# Nanobody replacements against an excisionase-family protein

A lone tryptophan, set in a helix that leads into a glycine-rich tail, marks the site on this target, a bacterial DNA binding domain-containing protein of the excisionase family.

Target sequence: MDKTTHCFNVAEVSEQTGLSISLVRKLTRKDEIPHIKIGRRILYPADALVGWLNKNTVGGTTPDKGGAANG

Starting nanobody (VHH): QVQLVESGGALVQPGGSLRLSCAASGFTISRYFMGWYRQAPGKEREWVAGIYGLRLPPSYEDSVKGRFTISRDDARNTVYLQMNSLKPEDTAVYYCAAVRFDDSSIIRAKQYWGQGTQVTVSS

Predicted starting complex, target first:
Amino acid sequence: MDKTTHCFNVAEVSEQTGLSISLVRKLTRKDEIPHIKIGRRILYPADALVGWLNKNTVGGTTPDKGGAANG
Amino acid sequence: QVQLVESGGALVQPGGSLRLSCAASGFTISRYFMGWYRQAPGKEREWVAGIYGLRLPPSYEDSVKGRFTISRDDARNTVYLQMNSLKPEDTAVYYCAAVRFDDSSIIRAKQYWGQGTQVTVSS
Repeated sequence: MDKTTHCFNVAEVSEQTGLSISLVRKLTRKDEIPHIKIGRRILYPADALVGWLNKNTVGGTTPDKGGAANG
Repeated sequence: QVQLVESGGALVQPGGSLRLSCAASGFTISRYFMGWYRQAPGKEREWVAGIYGLRLPPSYEDSVKGRFTISRDDARNTVYLQMNSLKPEDTAVYYCAAVRFDDSSIIRAKQYWGQGTQVTVSS
């Protein structure tokens, strides 16, 4: 069984997390989202991405900041 | 009309199992973070388990690892929480949430919440 962490490109990050492509690029430029640079390529390790997302989407409070919940 | 509706909460004995369901209507859950949260009496609401896209591993709060399993069925627009080896400290109202970040910032997110389903673990 391969236990190697899979890496995503920007588009795959957007697909899997719901973050917009432009937001992922912005966070990458600001060094705020986990990523690896290999030559000209930027890759996003799946396990690090999940850990980072959990820190930003979970906690002691609900993330009820402006969505329409009940129509 | 957007809704999340949890079901499956019940009174069970310690060591028992329950399966919670969260059915979404009015939107598709693809590309949303789907999470289960719980609130015990006198405590703040806390995250229990979460799942992003199917190519990302699900995540769990430490006290439920190995006992709870989150899954999603995007074709049925439903998320599940299988709870095994239940303990009295798992007693809480369990809430399902769908979260998608704003296009420009992770500080703001569209989110939908269910009304909650009561889980009680007691002799």

Every structure and binding effect described here is computed rather than measured. Numbering is sequential along each chain and follows no antibody scheme. All replacements are in the binder's variable loops, CDR1 to CDR3, and each step starts from the running best.

## Step 1: arginine 55 to glycine, tyrosine 112 to phenylalanine

The starting design has no reliable pose, so the partners of its Arg55 (CDR2) and Tyr112 (CDR3) are unknown. Does this pair leave the target bound more firmly?

Prediction: No, less firmly. The variant also lacks a reliable pose, so contacts cannot explain the result. The start remains the running best.

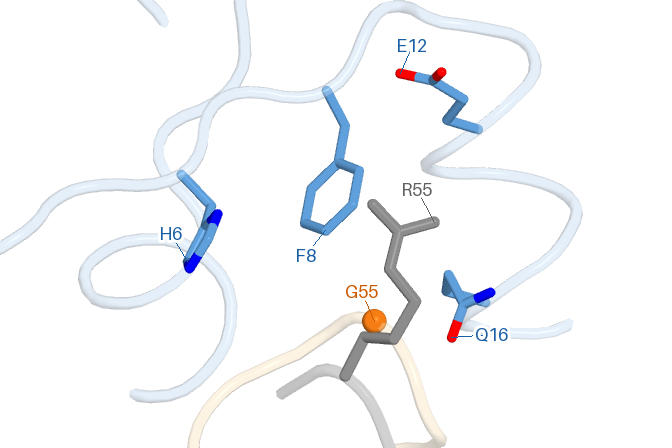
Arginine 55 to glycine, with the old side chain gray, the new residue orange, and target His6, Phe8, Glu12 and Gln16 blue. In every panel, a dashed line is a polar contact in that particular model; the text follows the consensus of the predictions, so the two can differ.

## Step 2: arginine 108 to glutamate

The partners of Arg108 in CDR3 are likewise unknown. Before this replacement goes on the order sheet, does it hurt binding?

Prediction: No, it helps, and it is carried forward. Glu108 makes no lasting contact with the target, so any benefit of the charge reversal is probably indirect.

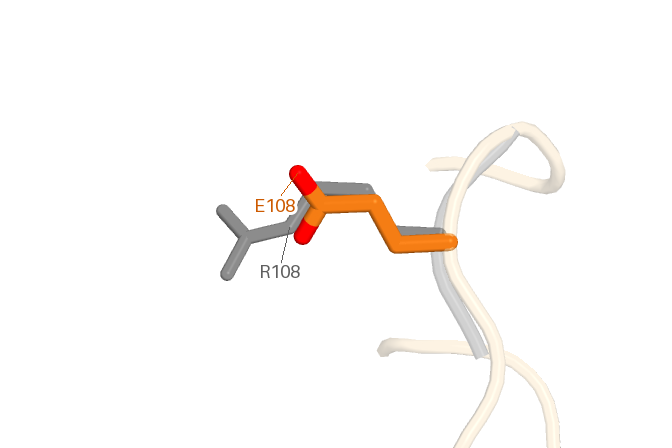
Arginine 108 to glutamate, with no target residue near enough to draw.

## Step 3: serine 59 to histidine, phenylalanine 101 to glutamine

Ser59 in CDR2 hydrogen-bonds to target Asn54, while Phe101 in CDR3 rests against target Leu19, Asn56 and Thr57. True or false: this pair makes a weaker binder.

Prediction: False, it makes a stronger one, the new running best. His59 keeps the bond to target Asn54 and adds packing there. Gln101 gives up target Asn56 but bonds to the backbone of target Val58, which a phenyl ring cannot do. The pose shifts, bringing binder Phe33, Trp47 and Val99 against target Gly60, Thr61 and Gly59, respectively. Neither replacement can be credited alone.

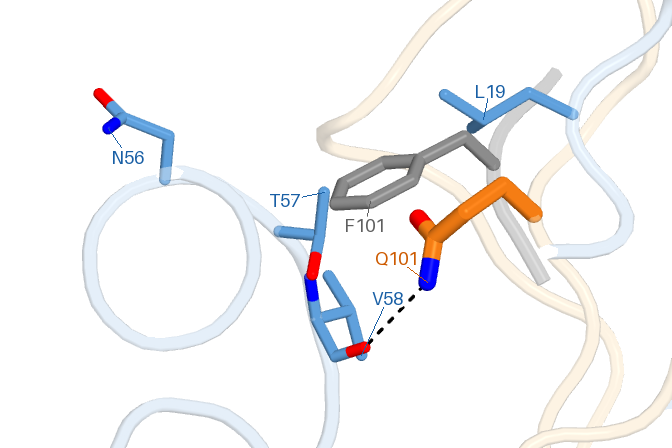
Phenylalanine 101 to glutamine, with target Leu19, Asn56, Thr57 and Val58.

## Step 4: glutamine 101 to serine

Binder Gln101 touches target Leu19 and Thr57 and bonds to the Val58 backbone. I'm curious: does serine hold the target more firmly?

Prediction: No, far less firmly, and no dependable pose emerges. Serine is also polar, but probably too short to span those partners.

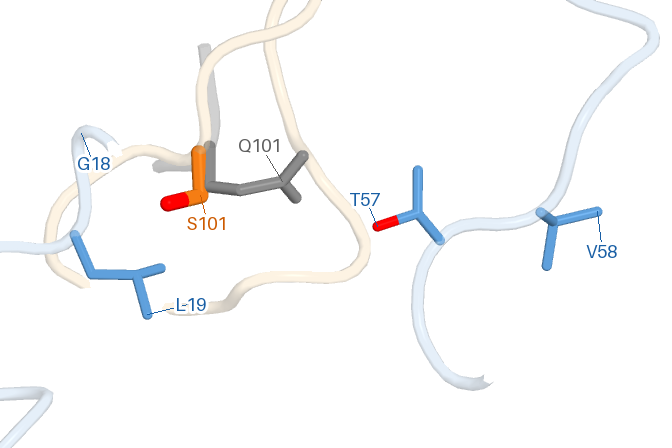
Glutamine 101 to serine, with target Gly18, Leu19, Thr57 and Val58.

## Step 5: aspartate 103 to proline, serine 104 to glutamate

In CDR3, Asp103 lies against target Ser20 and bonds to it through its own backbone, while the Ser104 backbone bonds to target Lys26. Before I order this pair, does it hurt binding?

Prediction: Yes, binding suffers. Both new residues bond to target Ser20, and CDR2 gains some packing, but the Lys26 bond disappears. Binder Gln101 and Ile106 also lose their bonds to the backbone of target Val58, which may outweigh the gains.

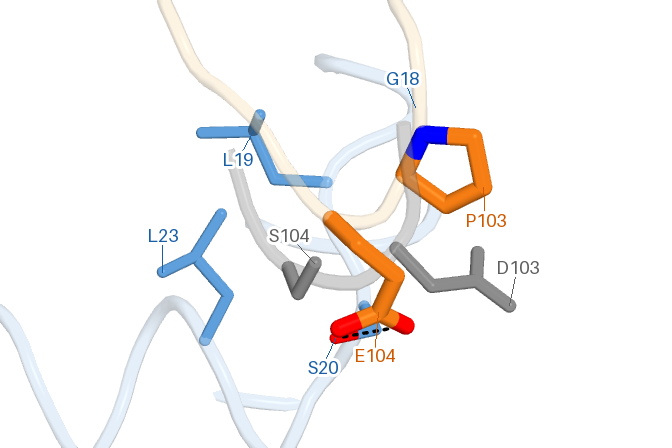
Aspartate 103 to proline and serine 104 to glutamate, with target Gly18, Leu19, Ser20 and Leu23.

## Step 6: proline 57 to leucine, valine 99 to serine

Pro57 in CDR2 meets target Val50, and Val99 in CDR3 meets target Gly59. True or false: these replacements weaken binding.

Prediction: True, and greatly, leaving no trustworthy pose. Losing proline's rigidity or valine's nonpolar contact could each be responsible.

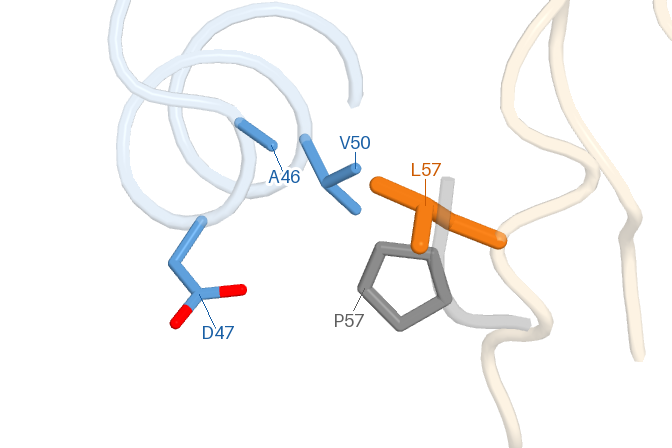
Proline 57 to leucine, laid onto the earlier design's pose, with target Ala46, Asp47 and Val50.

## Step 7: leucine 56 to tryptophan, histidine 59 to asparagine

Leu56 in CDR2 nestles among target Phe8, Gln16, Ala46 and Val50, and binder His59 bonds to target Asn54. Would this pair give a firmer hold?

Prediction: No, a much looser one, and the binder cannot be placed reliably. Tryptophan may be too bulky for leucine's niche, though its effect is not isolated.

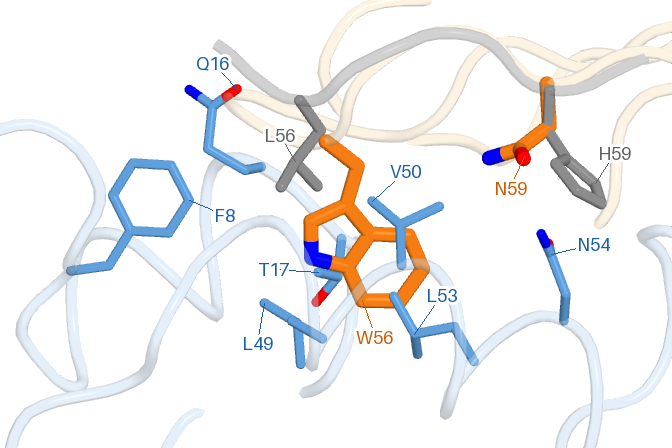
Leucine 56 to tryptophan and histidine 59 to asparagine, laid onto the earlier pose, with target Phe8, Gln16, Val50 and Asn54.

## Step 8: tyrosine 52 to serine, histidine 59 to serine

Tyr52 in CDR2 leans on target Leu53, and both it and binder His59 bond to target Asn54. Before two serines go on order, do they hurt binding?

Prediction: Yes, badly, and the pose becomes uncertain. Removing two rings together may leave this target helix poorly covered.

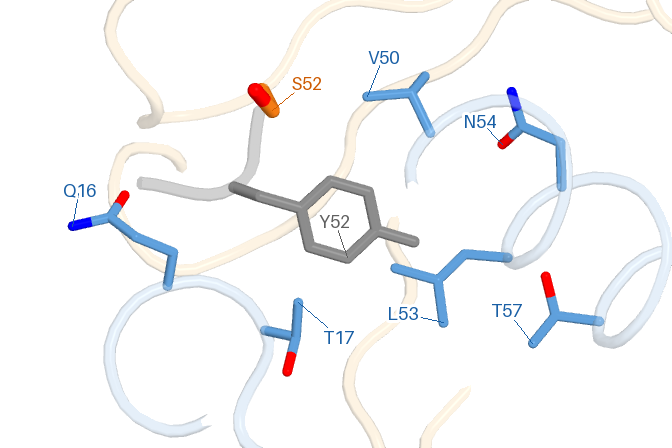
Tyrosine 52 to serine, with target Thr17, Leu53 and Asn54.

## Step 9: valine 99 to leucine

Binder Val99 sits against target Gly59. True or false: leucine here makes a weaker binder.

Prediction: True, far weaker, with no settled pose. Glycine lets the target backbone come close, so even one extra carbon and different branching may crowd it.

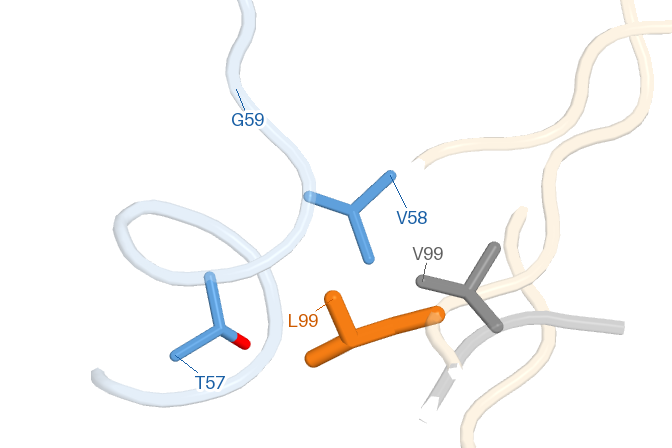
Valine 99 to leucine, with target Thr57, Val58 and Gly59.

## Step 10: serine 104 to threonine, tyrosine 112 to asparagine

The backbone of binder Ser104 bonds to target Lys26, and binder Tyr112 touches the target's terminal Gly71. Is the target bound more firmly after these replacements?

Prediction: No, far less firmly, with no clear placement. Threonine's branch might strain the loop, or asparagine might offer the tail too little surface.

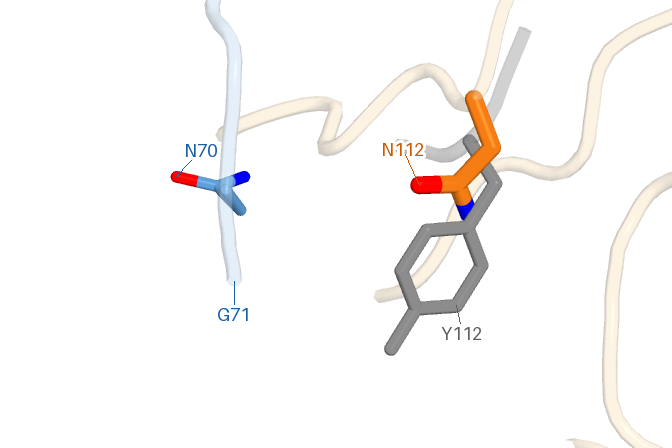
Tyrosine 112 to asparagine, laid onto the earlier pose, with target Asn70 and Gly71.

## Step 11: histidine 59 to serine, isoleucine 107 to tyrosine

Binder His59 touches and bonds to target Asn54, while Ile107 in CDR3 only grazes target Val58. Before I order this variant, does binding suffer?

Prediction: No, it improves, and both replacements join the running best. Ser59 keeps the hydrogen bond, and Tyr107 still only brushes the target. Framework Tyr37 gains contact with target Gly60, while binder Tyr52 loses its bond to target Asn54 and binder Ala109 leaves target Val58. These contacts do not clearly explain the gain.

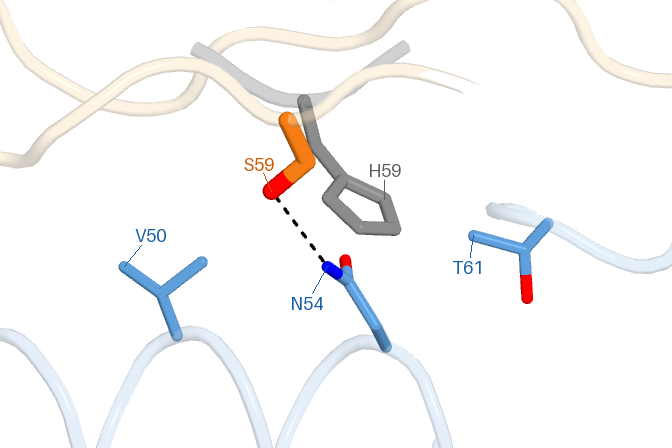
Histidine 59 to serine, with target Val50, Asn54 and Thr61.

## Step 12: tyrosine 52 to glutamine, arginine 55 to serine

Binder Tyr52 now covers target Thr17 and Leu53. Binder Arg55 forms a salt bridge with target Glu12, bonds to His6 and lies along Phe8 and Gln16. True or false: replacing both weakens binding.

Prediction: True, severely, and no credible pose remains. The smaller, neutral residues probably cannot replace the ring's packing or the charge pair.

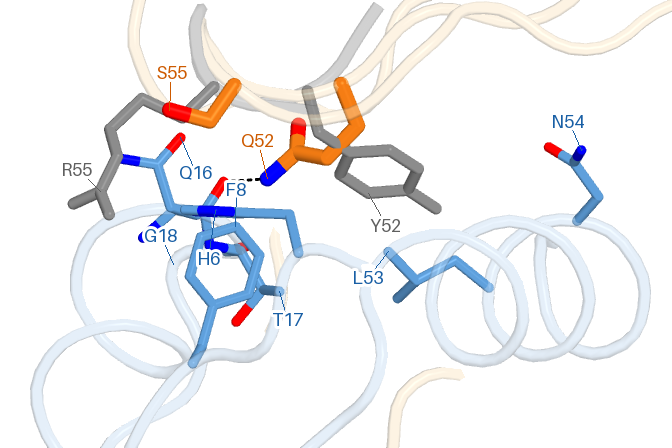
Tyrosine 52 to glutamine and arginine 55 to serine, with target His6, Phe8, Gln16, Thr17 and Leu53.

## Step 13: phenylalanine 33 to isoleucine, glutamine 111 to methionine

Phe33 in CDR1 rests on target Gly60, and Gln111 in CDR3 bonds to the backbone of target Lys65 and Ala69. I wonder, does this pair tighten the hold?

Prediction: No, it loosens it greatly, leaving the pose unresolved. Isoleucine lacks a flat face to lay against glycine, and methionine's side chain cannot donate a hydrogen bond. Either could matter.

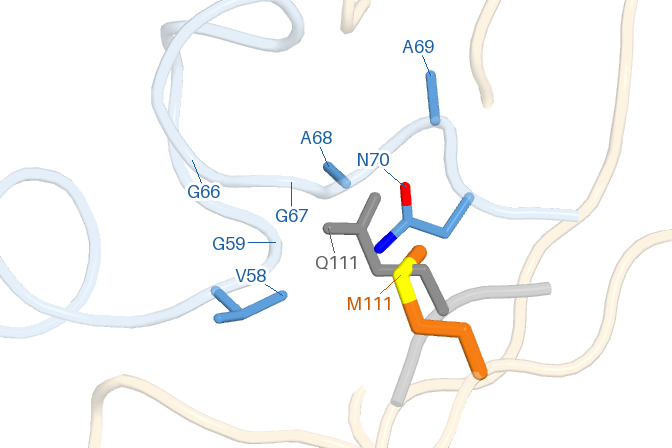
Glutamine 111 to methionine, with target Val58, Gly59 and Gly66 through Asn70.

## Step 14: arginine 55 to threonine, arginine 100 to asparagine

Binder Arg55 engages target His6, Phe8, Glu12 and Gln16, while Arg100 in CDR3 bonds to the backbone of target Gly18. If I order this pair, should I expect binding to suffer?

Prediction: Yes, heavily, and the new contacts cannot be read with confidence. Both replacements give up reach and positive charge, a plausible cause.

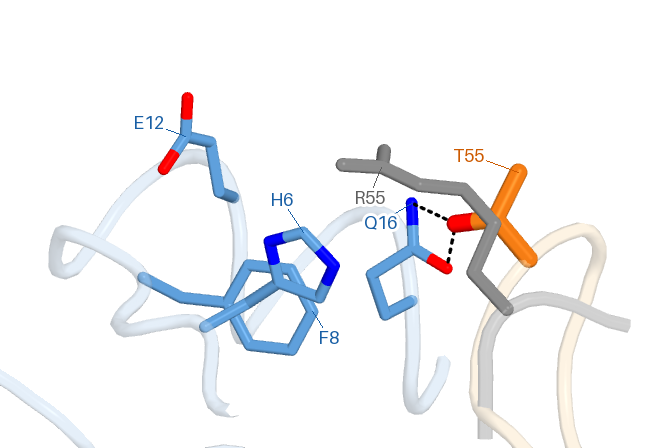
Arginine 55 to threonine, with target His6, Phe8, Glu12 and Gln16.

## Step 15: tyrosine 52 to arginine, serine 59 to aspartate

Binder Tyr52 contacts target Thr17 and Leu53, and binder Ser59 bonds to target Asn54. True or false: this charged pair makes a weaker binder.

Prediction: True, much weaker. Both new residues bond to target Asn54, and Arg52 still reaches Leu53. However, the Thr17 contact goes, and binder Tyr112 leaves target Asn70. The bonds may not repay the lost packing and the cost of partly burying two charges.

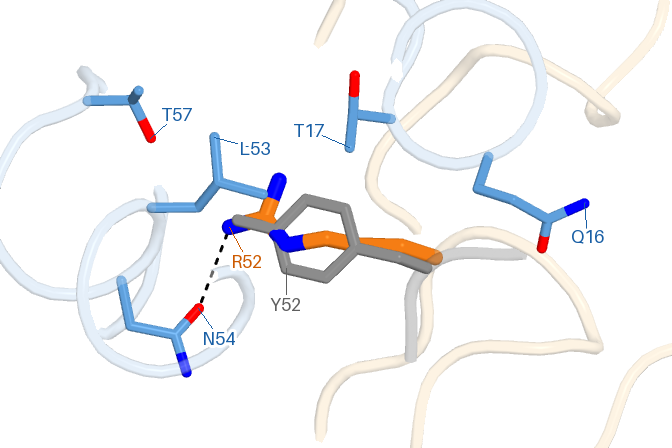
Tyrosine 52 to arginine, with target Thr17, Leu53 and Asn54.

## Step 16: leucine 56 to serine, tyrosine 112 to phenylalanine

Binder Leu56 fits among target Phe8, Gln16, Ala46 and Val50, and binder Tyr112 lies on target Ala69 and Asn70. Does this variant grip more firmly than the running best?

Prediction: No, far less firmly, without a reliable pose. Serine probably leaves a largely nonpolar niche unfilled, although tyrosine's lost hydroxyl may contribute.

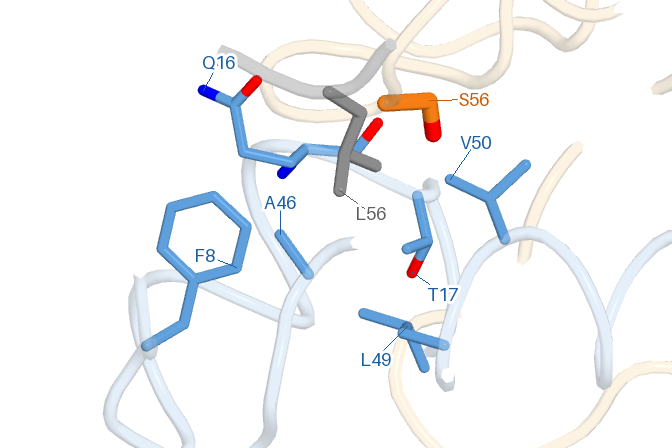
Leucine 56 to serine, laid onto the earlier pose, with target Phe8, Gln16, Ala46 and Val50.

## Step 17: arginine 100 to phenylalanine

Binder Arg100 bonds to the backbone of target Gly18. Before phenylalanine goes on the order sheet, does it hurt binding?

Prediction: Yes, greatly. The binder adopts a different pose, in which Phe100 finds no consistent partner. This suggests that the position needs a hydrogen-bond donor, and perhaps arginine's length and charge.

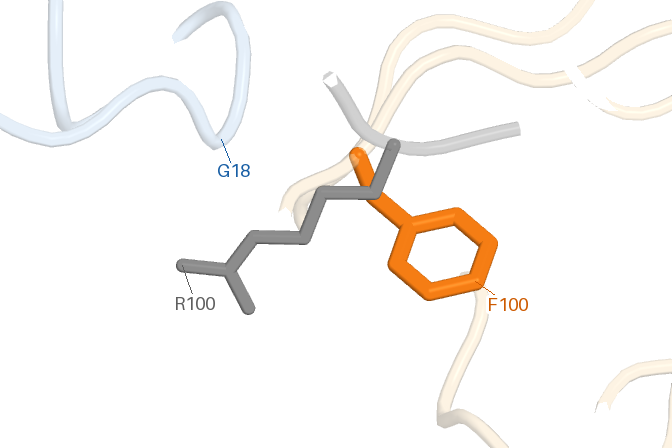
Arginine 100 to phenylalanine, with target Gly18.

## Step 18: glutamine 101 to leucine

Binder Gln101 still touches target Leu19 and Thr57 and bonds to the Val58 backbone. True or false: leucine weakens binding.

Prediction: True, by a wide margin, and the pose is indeterminate. Leucine offers similar bulk but no amide. Together with the serine result, this suggests that both reach and hydrogen bonding matter.

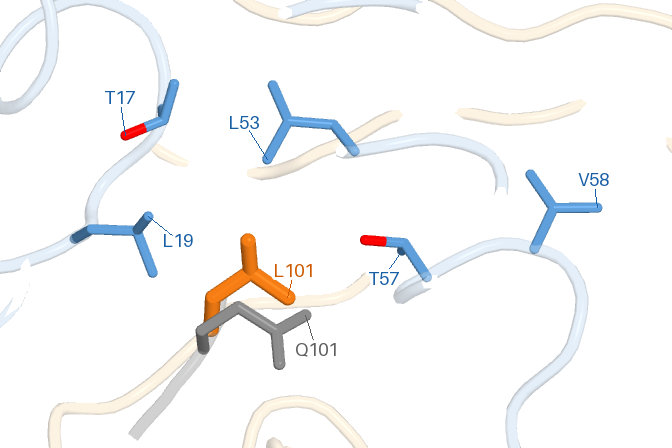
Glutamine 101 to leucine, with target Leu19, Thr57 and Val58.

## What does this target want from a binder?

The overall best is the design from step 11, which carries arginine 108 to glutamate, phenylalanine 101 to glutamine and isoleucine 107 to tyrosine, with position 59 back at serine. It ranks far above the start in predicted binding, and its interface is modelled with moderate confidence.

Final sequence: QVQLVESGGALVQPGGSLRLSCAASGFTISRYFMGWYRQAPGKEREWVAGIYGLRLPPSYEDSVKGRFTISRDDARNTVYLQMNSLKPEDTAVYYCAAVRQDDSSIYEAKQYWGQGTQVTVSS

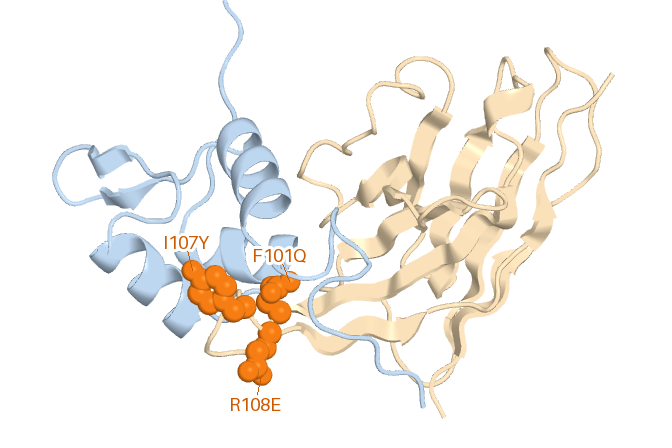
The whole final complex, with the target pale blue, the binder pale orange and the side chains that differ from the start as orange spheres.

In CDR2, the predictions favor an aromatic ring at 52 over target Thr17 and Leu53, arginine at 55 opposite target Glu12, and a medium nonpolar side chain at 56 between target Phe8 and Val50. Proline suits 57, and a neutral hydrogen-bonding residue suits 59. All of these preferences are inferred from paired replacements.

The most direct evidence is in CDR3, where single replacements favor compact valine at 99, arginine at 100 and glutamine at 101, all meeting the target's backbone. Glutamate is favored over arginine at 108 despite having no steady partner. In the model, binder Phe33, Ile106, Gln111 and Tyr112 hold the target's tail, helped by framework Tyr37, Trp47 and Trp113.

The predictions disfavor enlarging binder position 99 or removing the long hydrogen-bond donors at 100 and 101. More tentatively, they argue against resizing 56, shortening 55, charging 52 and 59 together, or trading the bonds to target Val58 for extra contacts elsewhere.